# Shaping a nanobody around a helical threonine

A threonine on a helix sits at the middle of this binding site, offering both a methyl group for packing and a hydroxyl for hydrogen bonding. It belongs to the target, 3-[(3aS,4S,7aS)-7a-methyl-1,5-dioxo-octahydro-1H-inden-4-yl]propanoyl:CoA ligase from Synergistetes bacterium ADurb.BinA166, possibly represented here by one domain.

Target sequence: MYPQEVEAILQTHPAIEQAIVVGIPHQVNGEVPKAYVKKKQGESLTPREVIDFCKKHLAHYKVPRSVEFIDAFPLSSTGKVLRRMLKKEAASNV

Starting nanobody: QVQLQESGGGLVQPGGSLRLSCAASGSISSFLFMGWYRQDPGKGRELVALIYGTGSTRYAGSVKGRFTISRDNAKNTVYLEMSSLKPEDTAVYYCNAKRVDEDGDLERFWGQGTQVTVSS

Here is the predicted structure of the unmutated complex.
Amino acid sequence: MYPQEVEAILQTHPAIEQAIVVGIPHQVNGEVPKAYVKKKQGESLTPREVIDFCKKHLAHYKVPRSVEFIDAFPLSSTGKVLRRMLKKEAASNV
Amino acid sequence: QVQLQESGGGLVQPGGSLRLSCAASGSISSFLFMGWYRQDPGKGRELVALIYGTGSTRYAGSVKGRFTISRDNAKNTVYLEMSSLKPEDTAVYYCNAKRVDEDGDLERFWGQGTQVTVSS
Repeated sequence: MYPQEVEAILQTHPAIEQAIVVGIPHQVNGEVPKAYVKKKQGESLTPREVIDFCKKHLAHYKVPRSVEFIDAFPLSSTGKVLRRMLKKEAASNV
Repeated sequence: QVQLQESGGGLVQPGGSLRLSCAASGSISSFLFMGWYRQDPGKGRELVALIYGTGSTRYAGSVKGRFTISRDNAKNTVYLEMSSLKPEDTAVYYCNAKRVDEDGDLERFWGQGTQVTVSS
């Protein structure tokens, strides 16, 4: 699974500023995608709307199984998103 | 390595129609999406229309119902049919595409742009 593919599609959505997709463990499929989404300022968006957008533009198995909104991504000292922290958090909630 | 070449821009009267073409130098069948952005001088680029690998489409609200995006995979070309053109549609229109390469990295492609001018 290429998280960058799902992220690129999500970032074409008019209400999404940035999206980070991580794989989380799944008993049947090995890993399934979870999306962390930062909304653009003043925009209204629900997890259902994000999933429906993905269903329209992605093959079914690439559609995120869950969506979580986040106000700010955890960043390194150089401004890079700490994907490992998001992946660890996502895995412990499954 | 894939190059995008726009054509079909020009001067047209309000209410007129134009067809933009974006020819790729290689296969477009693996692209995540292709589409069109436009830019007024001194402003950022605004999304106009996208066509995704699934064949689904997305339009900016300002062009919905007036513009149609389509693709021809055999000709490696994406089209933008523009009708009911308004002076507000005047801009440089850029073809854009994105895919995942063999290493799993994103590749972005932009054309050089084609001018569309709508004036009486």

Numbering is sequential along each chain. All structures and binding changes come from a computational model's assessment of each interface, not from experiment.

The threonine is target Thr12, initially touched by nanobody Phe33 in CDR1 and by Leu50, Tyr52 and Arg58 in CDR2. CDR2 also reaches target Lys56 and His57, while CDR3 lies near target Tyr2, Gln4, Glu5 and Ala8. Each round makes replacements in the parent sequence, the best nanobody so far.

## Round 1

Changing tyrosine 52 to glutamate, arginine 58 to tyrosine and valine 100 to isoleucine greatly reduces predicted binding. In the parent, Tyr52 hydrogen-bonds to target Thr12 and packs against target Ile9 and His57, Arg58 bonds to the target backbone, and Val100 meets target Tyr2 and Glu5. The variant has no reliable pose, but glutamate plausibly suits this partly nonpolar patch poorly.

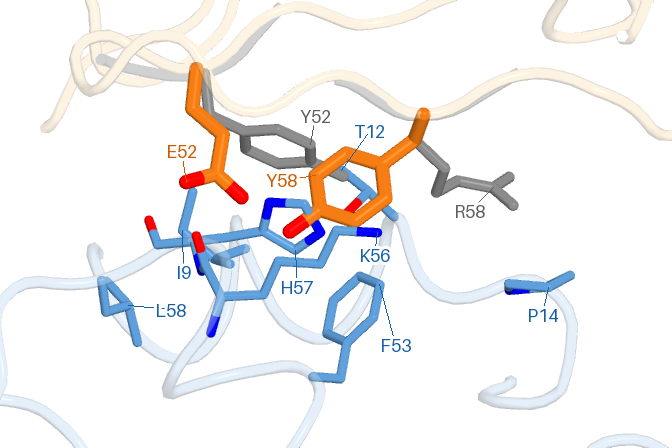
Tyrosine 52 to glutamate and arginine 58 to tyrosine, overlaid on the parent pose near target Thr12 and His57, with old side chains gray, new ones orange and target residues blue. Throughout, dashed lines are the polar contacts of just the one model drawn; the description keeps to bonds found in a majority of the models.

## Round 2

With phenylalanine 33 to leucine and arginine 58 to methionine, predicted binding is improved. Leu33 keeps target Thr12 but loses target Ile9, which nanobody Leu32 picks up. Met58 trades arginine's backbone hydrogen bond and its contact with target Pro14 for packing on target Thr12, while still touching target Phe53. Nanobody Glu102 gains a backbone hydrogen bond with target Tyr2. Both replacements are carried forward.

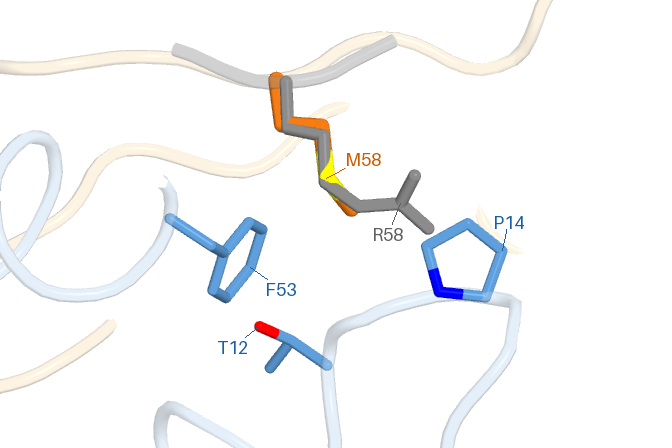
Arginine 58 to methionine, beside target Thr12, Pro14 and Phe53.

## Round 3

Serine 56 to threonine with methionine 58 to glutamine is predicted to be neutral. Thr56 preserves serine's hydrogen bonds to target His57 and the backbone of target Lys56. Gln58 exchanges packing for a bond to the target Thr12 backbone, perhaps an even trade. The parent stays.

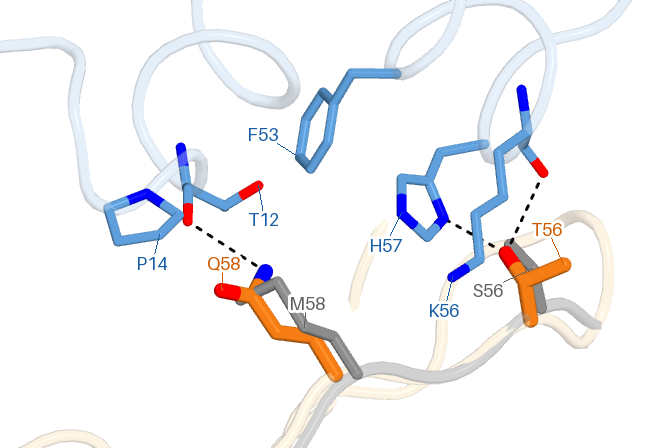
Serine 56 to threonine and methionine 58 to glutamine, near target Thr12, Lys56 and His57.

## Round 4

Predicted binding is much weaker after changing tyrosine 52 to isoleucine and methionine 58 to serine. No dependable pose emerges. Isoleucine lacks the ring and hydroxyl that engage target His57 and Thr12, and serine may be too short to reach target Phe53.

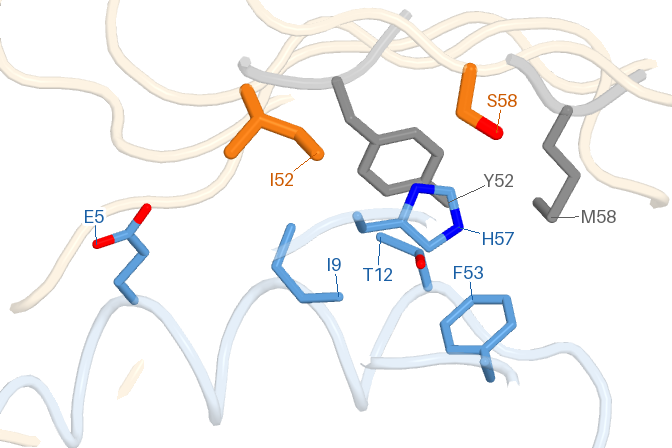
Tyrosine 52 to isoleucine and methionine 58 to serine, near target Ile9, Thr12 and Phe53.

## Round 5

Leucine 50 to aspartate plus tyrosine 52 to histidine is predicted to be strongly deleterious. Both original residues touch target Thr12, and the model cannot place the variant convincingly. Burying a charge at position 50, or using a smaller, more polar ring at 52, could be responsible.

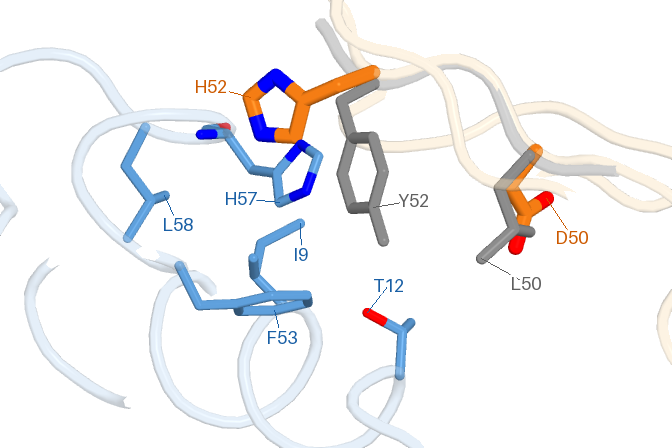
Leucine 50 to aspartate and tyrosine 52 to histidine, overlaid on the parent pose near target Ile9 and Thr12.

## Round 6

Changing leucine 32 to arginine and glycine 104 to serine sharply reduces predicted binding. Leu32 in the parent rests on target Glu5 and Ile9, while Gly104 only grazes the target. Arginine might seem a good partner for that glutamate, but the pose is too uncertain to support a salt bridge.

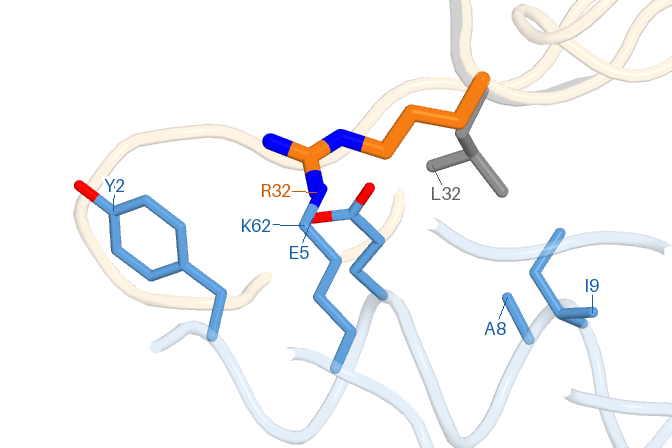
Leucine 32 to arginine, overlaid on the parent pose near target Glu5 and Ile9.

## Round 7

Leucine 33 to phenylalanine, serine 56 to aspartate and aspartate 101 to asparagine make predicted binding far weaker. Phe33 adds contacts with target Ala8 and Ile9, but Asp56 loses serine's hydrogen bonds and Asn101 loses a faint contact with target Tyr2. Nanobody Leu32, Thr54 and Glu102 also shed contacts. Position 56 is a plausible culprit, since aspartate cannot donate a hydrogen bond to a backbone carbonyl.

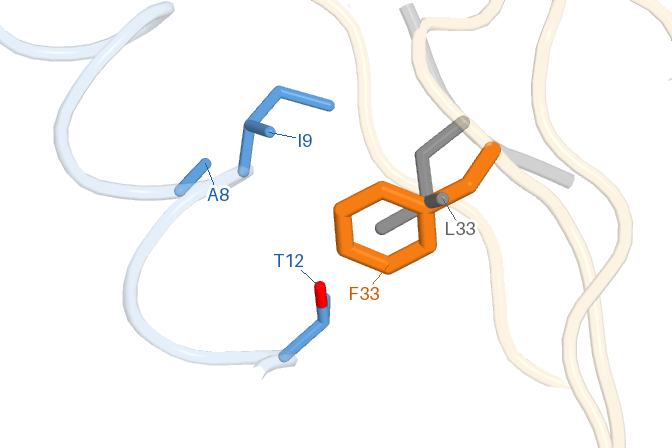
Leucine 33 to phenylalanine, beside target Ala8, Ile9 and Thr12.

## Round 8

After tyrosine 52 to glutamate and threonine 54 to valine, predicted binding is greatly reduced. Thr54 in the parent lies against target His57 and Leu58, but the variant's position is unresolved. Valine preserves threonine's shape, so suspicion falls on the loss of Tyr52, as in round 1.

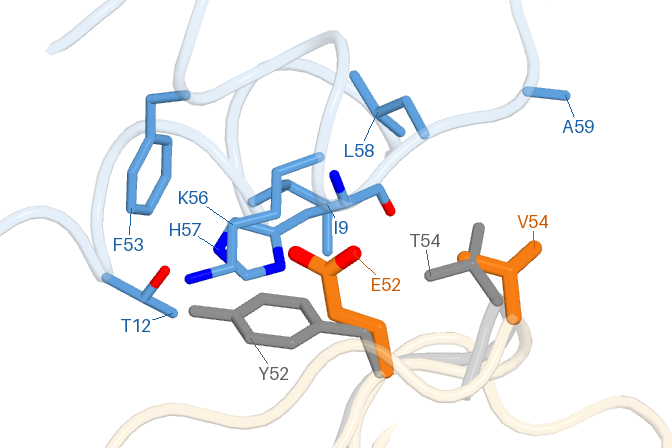
Tyrosine 52 to glutamate and threonine 54 to valine, overlaid on the parent pose near target Thr12, His57 and Leu58.

## Round 9

Valine 100 to tyrosine with glycine 104 to valine is predicted to be highly deleterious. The parent's Val100 packs against target Tyr2 and Glu5, with Gly104 at the rim. A ring at 100 or a branched side chain at 104 might distort CDR3, though there is no trustworthy pose to check.

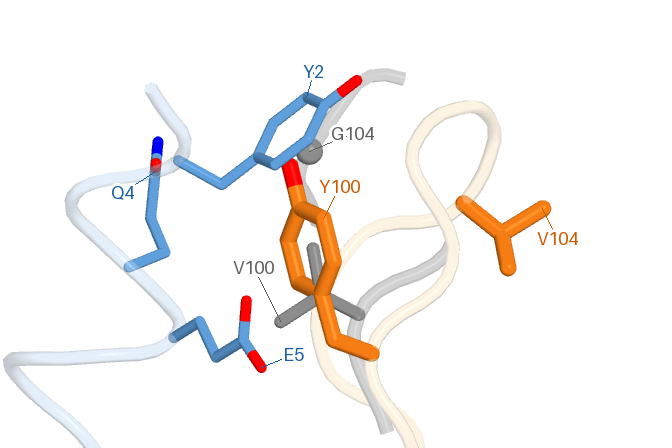
Valine 100 to tyrosine and glycine 104 to valine, near target Tyr2, Gln4 and Glu5.

## Round 10

Changing tyrosine 52 to phenylalanine, methionine 58 to leucine and valine 100 to leucine weakens predicted binding. Phe52 still packs into the site but cannot hydrogen-bond to target Thr12. Nanobody Leu58 preserves methionine's contacts, and Leu100 keeps target Tyr2 while losing target Glu5.

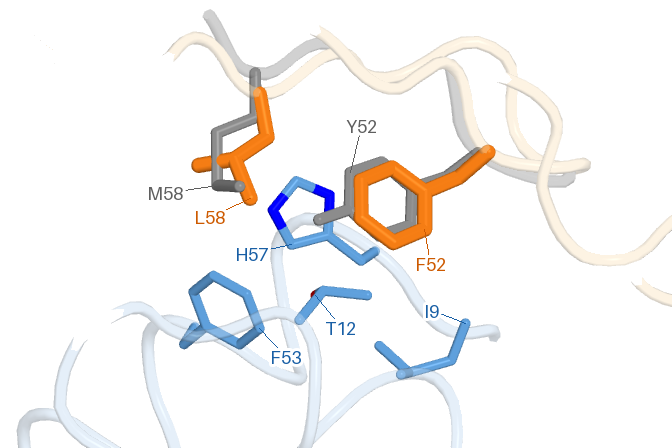
Tyrosine 52 to phenylalanine and methionine 58 to leucine, near target Thr12, Phe53 and His57.

## Round 11

With threonine 54 to valine, methionine 58 to leucine and valine 100 to leucine, predicted binding is stronger. Val54 keeps threonine's contacts with target His57 and Leu58, and its nonpolar surface may suit them better. Nanobody Leu58 now only brushes target Thr12, and Leu100 meets only target Tyr2. The contrast with round 10 points to keeping Tyr52, adding Val54, or both. This variant becomes the parent.

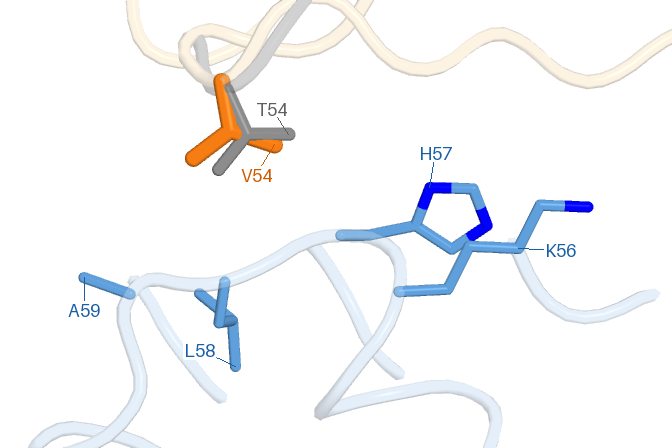
Threonine 54 to valine, beside target His57 and Leu58.

## Round 12

Leucine 33 to methionine, serine 56 to aspartate and glycine 104 to alanine reduce predicted binding severely. The parent's Leu33 touches target Ile9 and Thr12, and Gly104 skims target Gln4. No credible pose remains, but Asp56 again accompanies a large loss, suggesting that serine's hydrogen bonds matter.

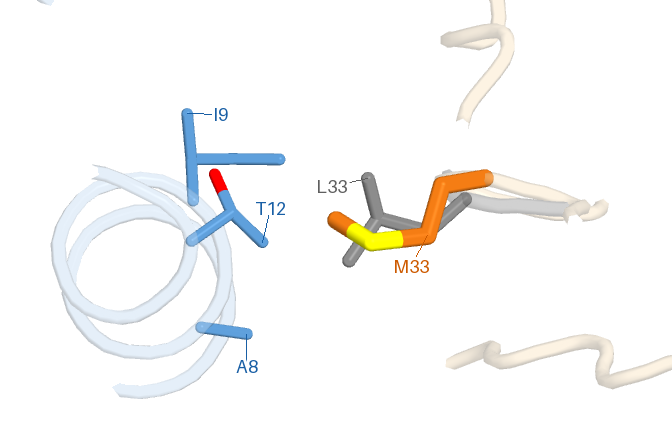
Leucine 33 to methionine, overlaid on the parent pose near target Ile9 and Thr12.

## Round 13

The combination of valine 54 to asparagine, leucine 100 to valine and glycine 104 to aspartate is predicted to be deleterious. Asn54 bonds to the target Lys56 backbone but leaves target Leu58. Val100 shifts from target Tyr2 to Gln4 and Glu5, and Asp104 meets target Pro3 and Gln4. These new contacts apparently fail to repay the lost hydrophobic packing.

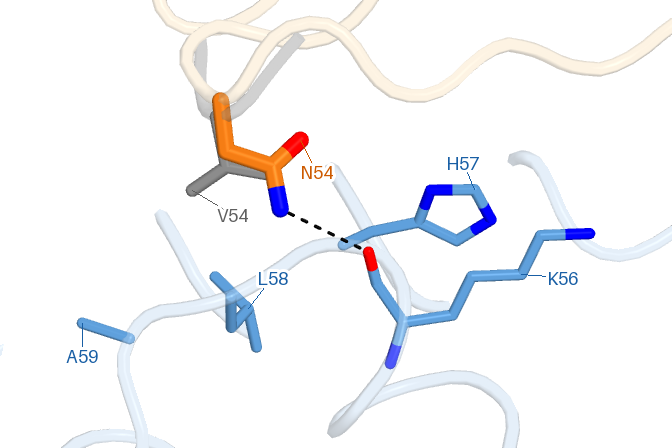
Valine 54 to asparagine, beside target Lys56, His57 and Leu58.

## Round 14

Changing leucine 33 to phenylalanine and glycine 104 to histidine improves predicted binding. Phe33 keeps target Thr12 but loses target Ile9. Where glycine offered almost nothing, His104 both packs against and hydrogen-bonds to target Tyr2, a likely source of the gain. Nanobody Leu58 also reaches target Phe53, and Leu106 reaches target Gln4. Both replacements enter the parent sequence.

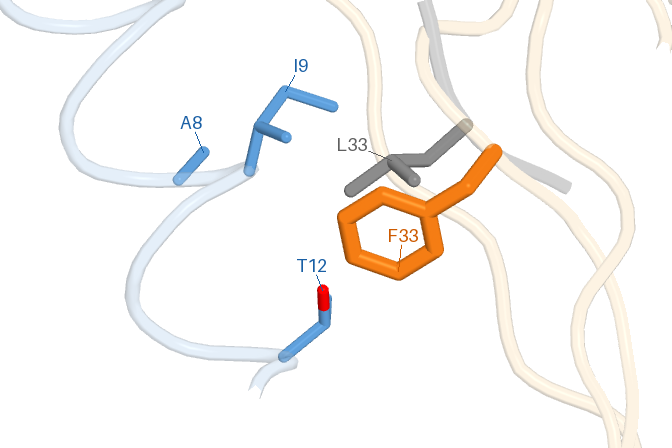
Leucine 33 to phenylalanine, near target Ala8, Ile9 and Thr12.

## Round 15

Predicted binding is reduced by tyrosine 52 to phenylalanine with leucine 106 to alanine. Phe52 retains its packing but loses the hydrogen bond to target Thr12. Ala106 gives up leucine's hold on target Gln4 and Ala8, and nanobody His104 loses its bond to target Tyr2.

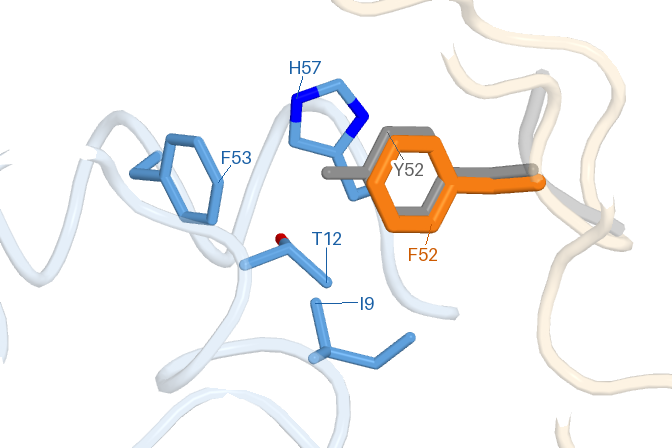
Tyrosine 52 to phenylalanine, among target Ile9, Thr12 and His57.

## Round 16

Tyrosine 52 to phenylalanine, glycine 53 to serine and leucine 106 to alanine leave predicted binding much weaker. Positions 52 and 106 lose the same interactions as in round 15. Neither glycine nor serine at 53 steadily touches the target, so the extra penalty may reflect strain in CDR2.

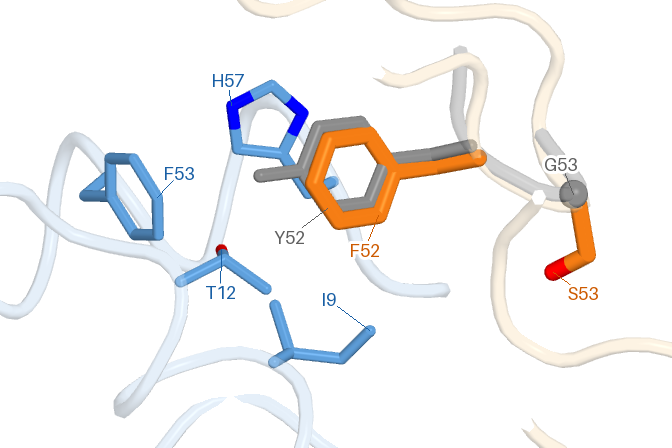
Tyrosine 52 to phenylalanine and glycine 53 to serine, near target Thr12 and His57.

## Round 17

With tyrosine 52 to phenylalanine, lysine 98 to valine and leucine 106 to alanine, predicted binding is essentially unchanged. Compared with round 15, Val98 appears to offset the other replacements. Like lysine, it only grazes target Ala8, so it may act indirectly, perhaps through nanobody Phe33, which gains target Ala8 and Ile9. The parent is retained.

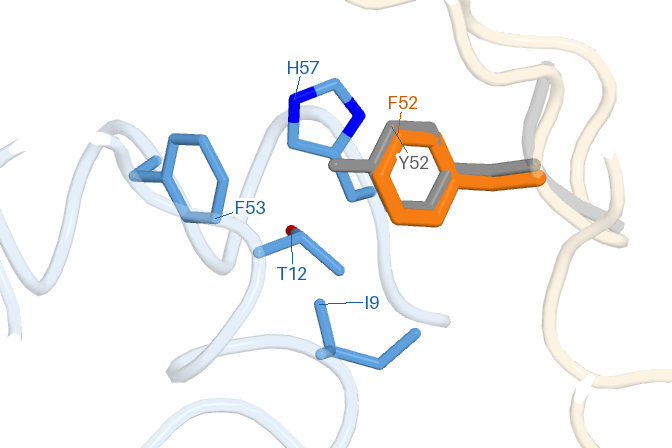
Tyrosine 52 to phenylalanine, near target Ile9, Thr12, Phe53 and His57.

## Round 18

Glycine 53 to serine with leucine 106 to alanine reduces predicted binding. Neither new residue holds a steady target contact, nanobody Leu100 moves off target Tyr2, and nanobody His104 loses its bond to that tyrosine. The loss is milder than in round 16, which differs only by Phe52, supporting a role for the Tyr52 hydroxyl.

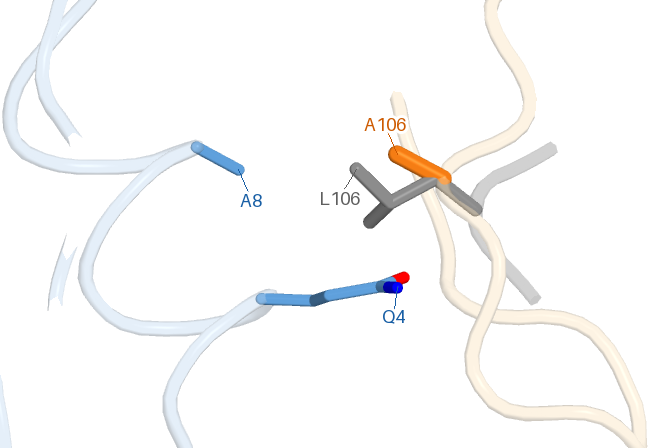
Leucine 106 to alanine, beside target Gln4 and Ala8.

## What the predictions favor

The best design comes from round 14. It differs from the start by Val54, Leu58, Leu100 and His104, with Phe33 restored. Its predicted binding is much stronger than the start's, and its modelled interface is moderately confident.

Final nanobody: QVQLQESGGGLVQPGGSLRLSCAASGSISSFLFMGWYRQDPGKGRELVALIYGVGSTLYAGSVKGRFTISRDNAKNTVYLEMSSLKPEDTAVYYCNAKRLDEDHDLERFWGQGTQVTVSS

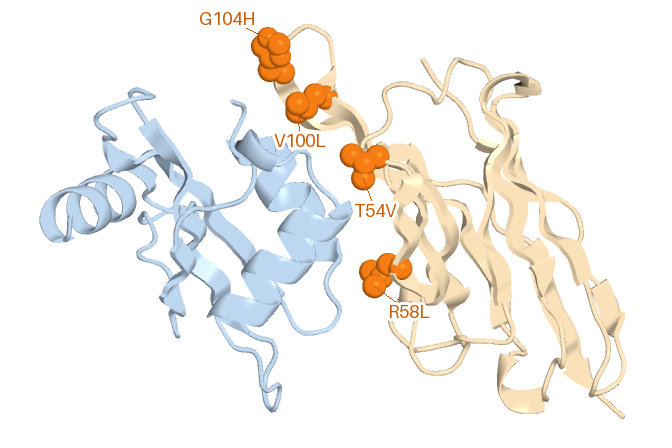
The final complex, with the target pale blue, the nanobody pale orange and side chains that differ from the start as orange spheres.

Most replacements come in groups, so individual preferences are inferences. At the center, the predictions favor nanobody Tyr52 packing against target Ile9, Thr12 and His57 and hydrogen-bonding to Thr12, supported by hydrophobic residues at nanobody positions 32, 33 and 50. Phenylalanine at 52 breaks even only alongside Val98.

The rest of CDR2 appears to want glycine at 53, valine at 54 against target His57 and Leu58, and a small hydroxyl side chain at 56 for target Lys56 and His57. Position 58 is more tolerant, with leucine or methionine able to reach target Phe53. In CDR3, the predictions favor Leu100 and His104 on target Tyr2, and Leu106 on target Gln4 and Ala8.

The replacements to avoid, judging by the predicted losses they accompany, are glutamate, isoleucine or histidine at 52, charges at 32, 50 or 56, serine at 53, tyrosine at 100 and, unless compensated, alanine at 106.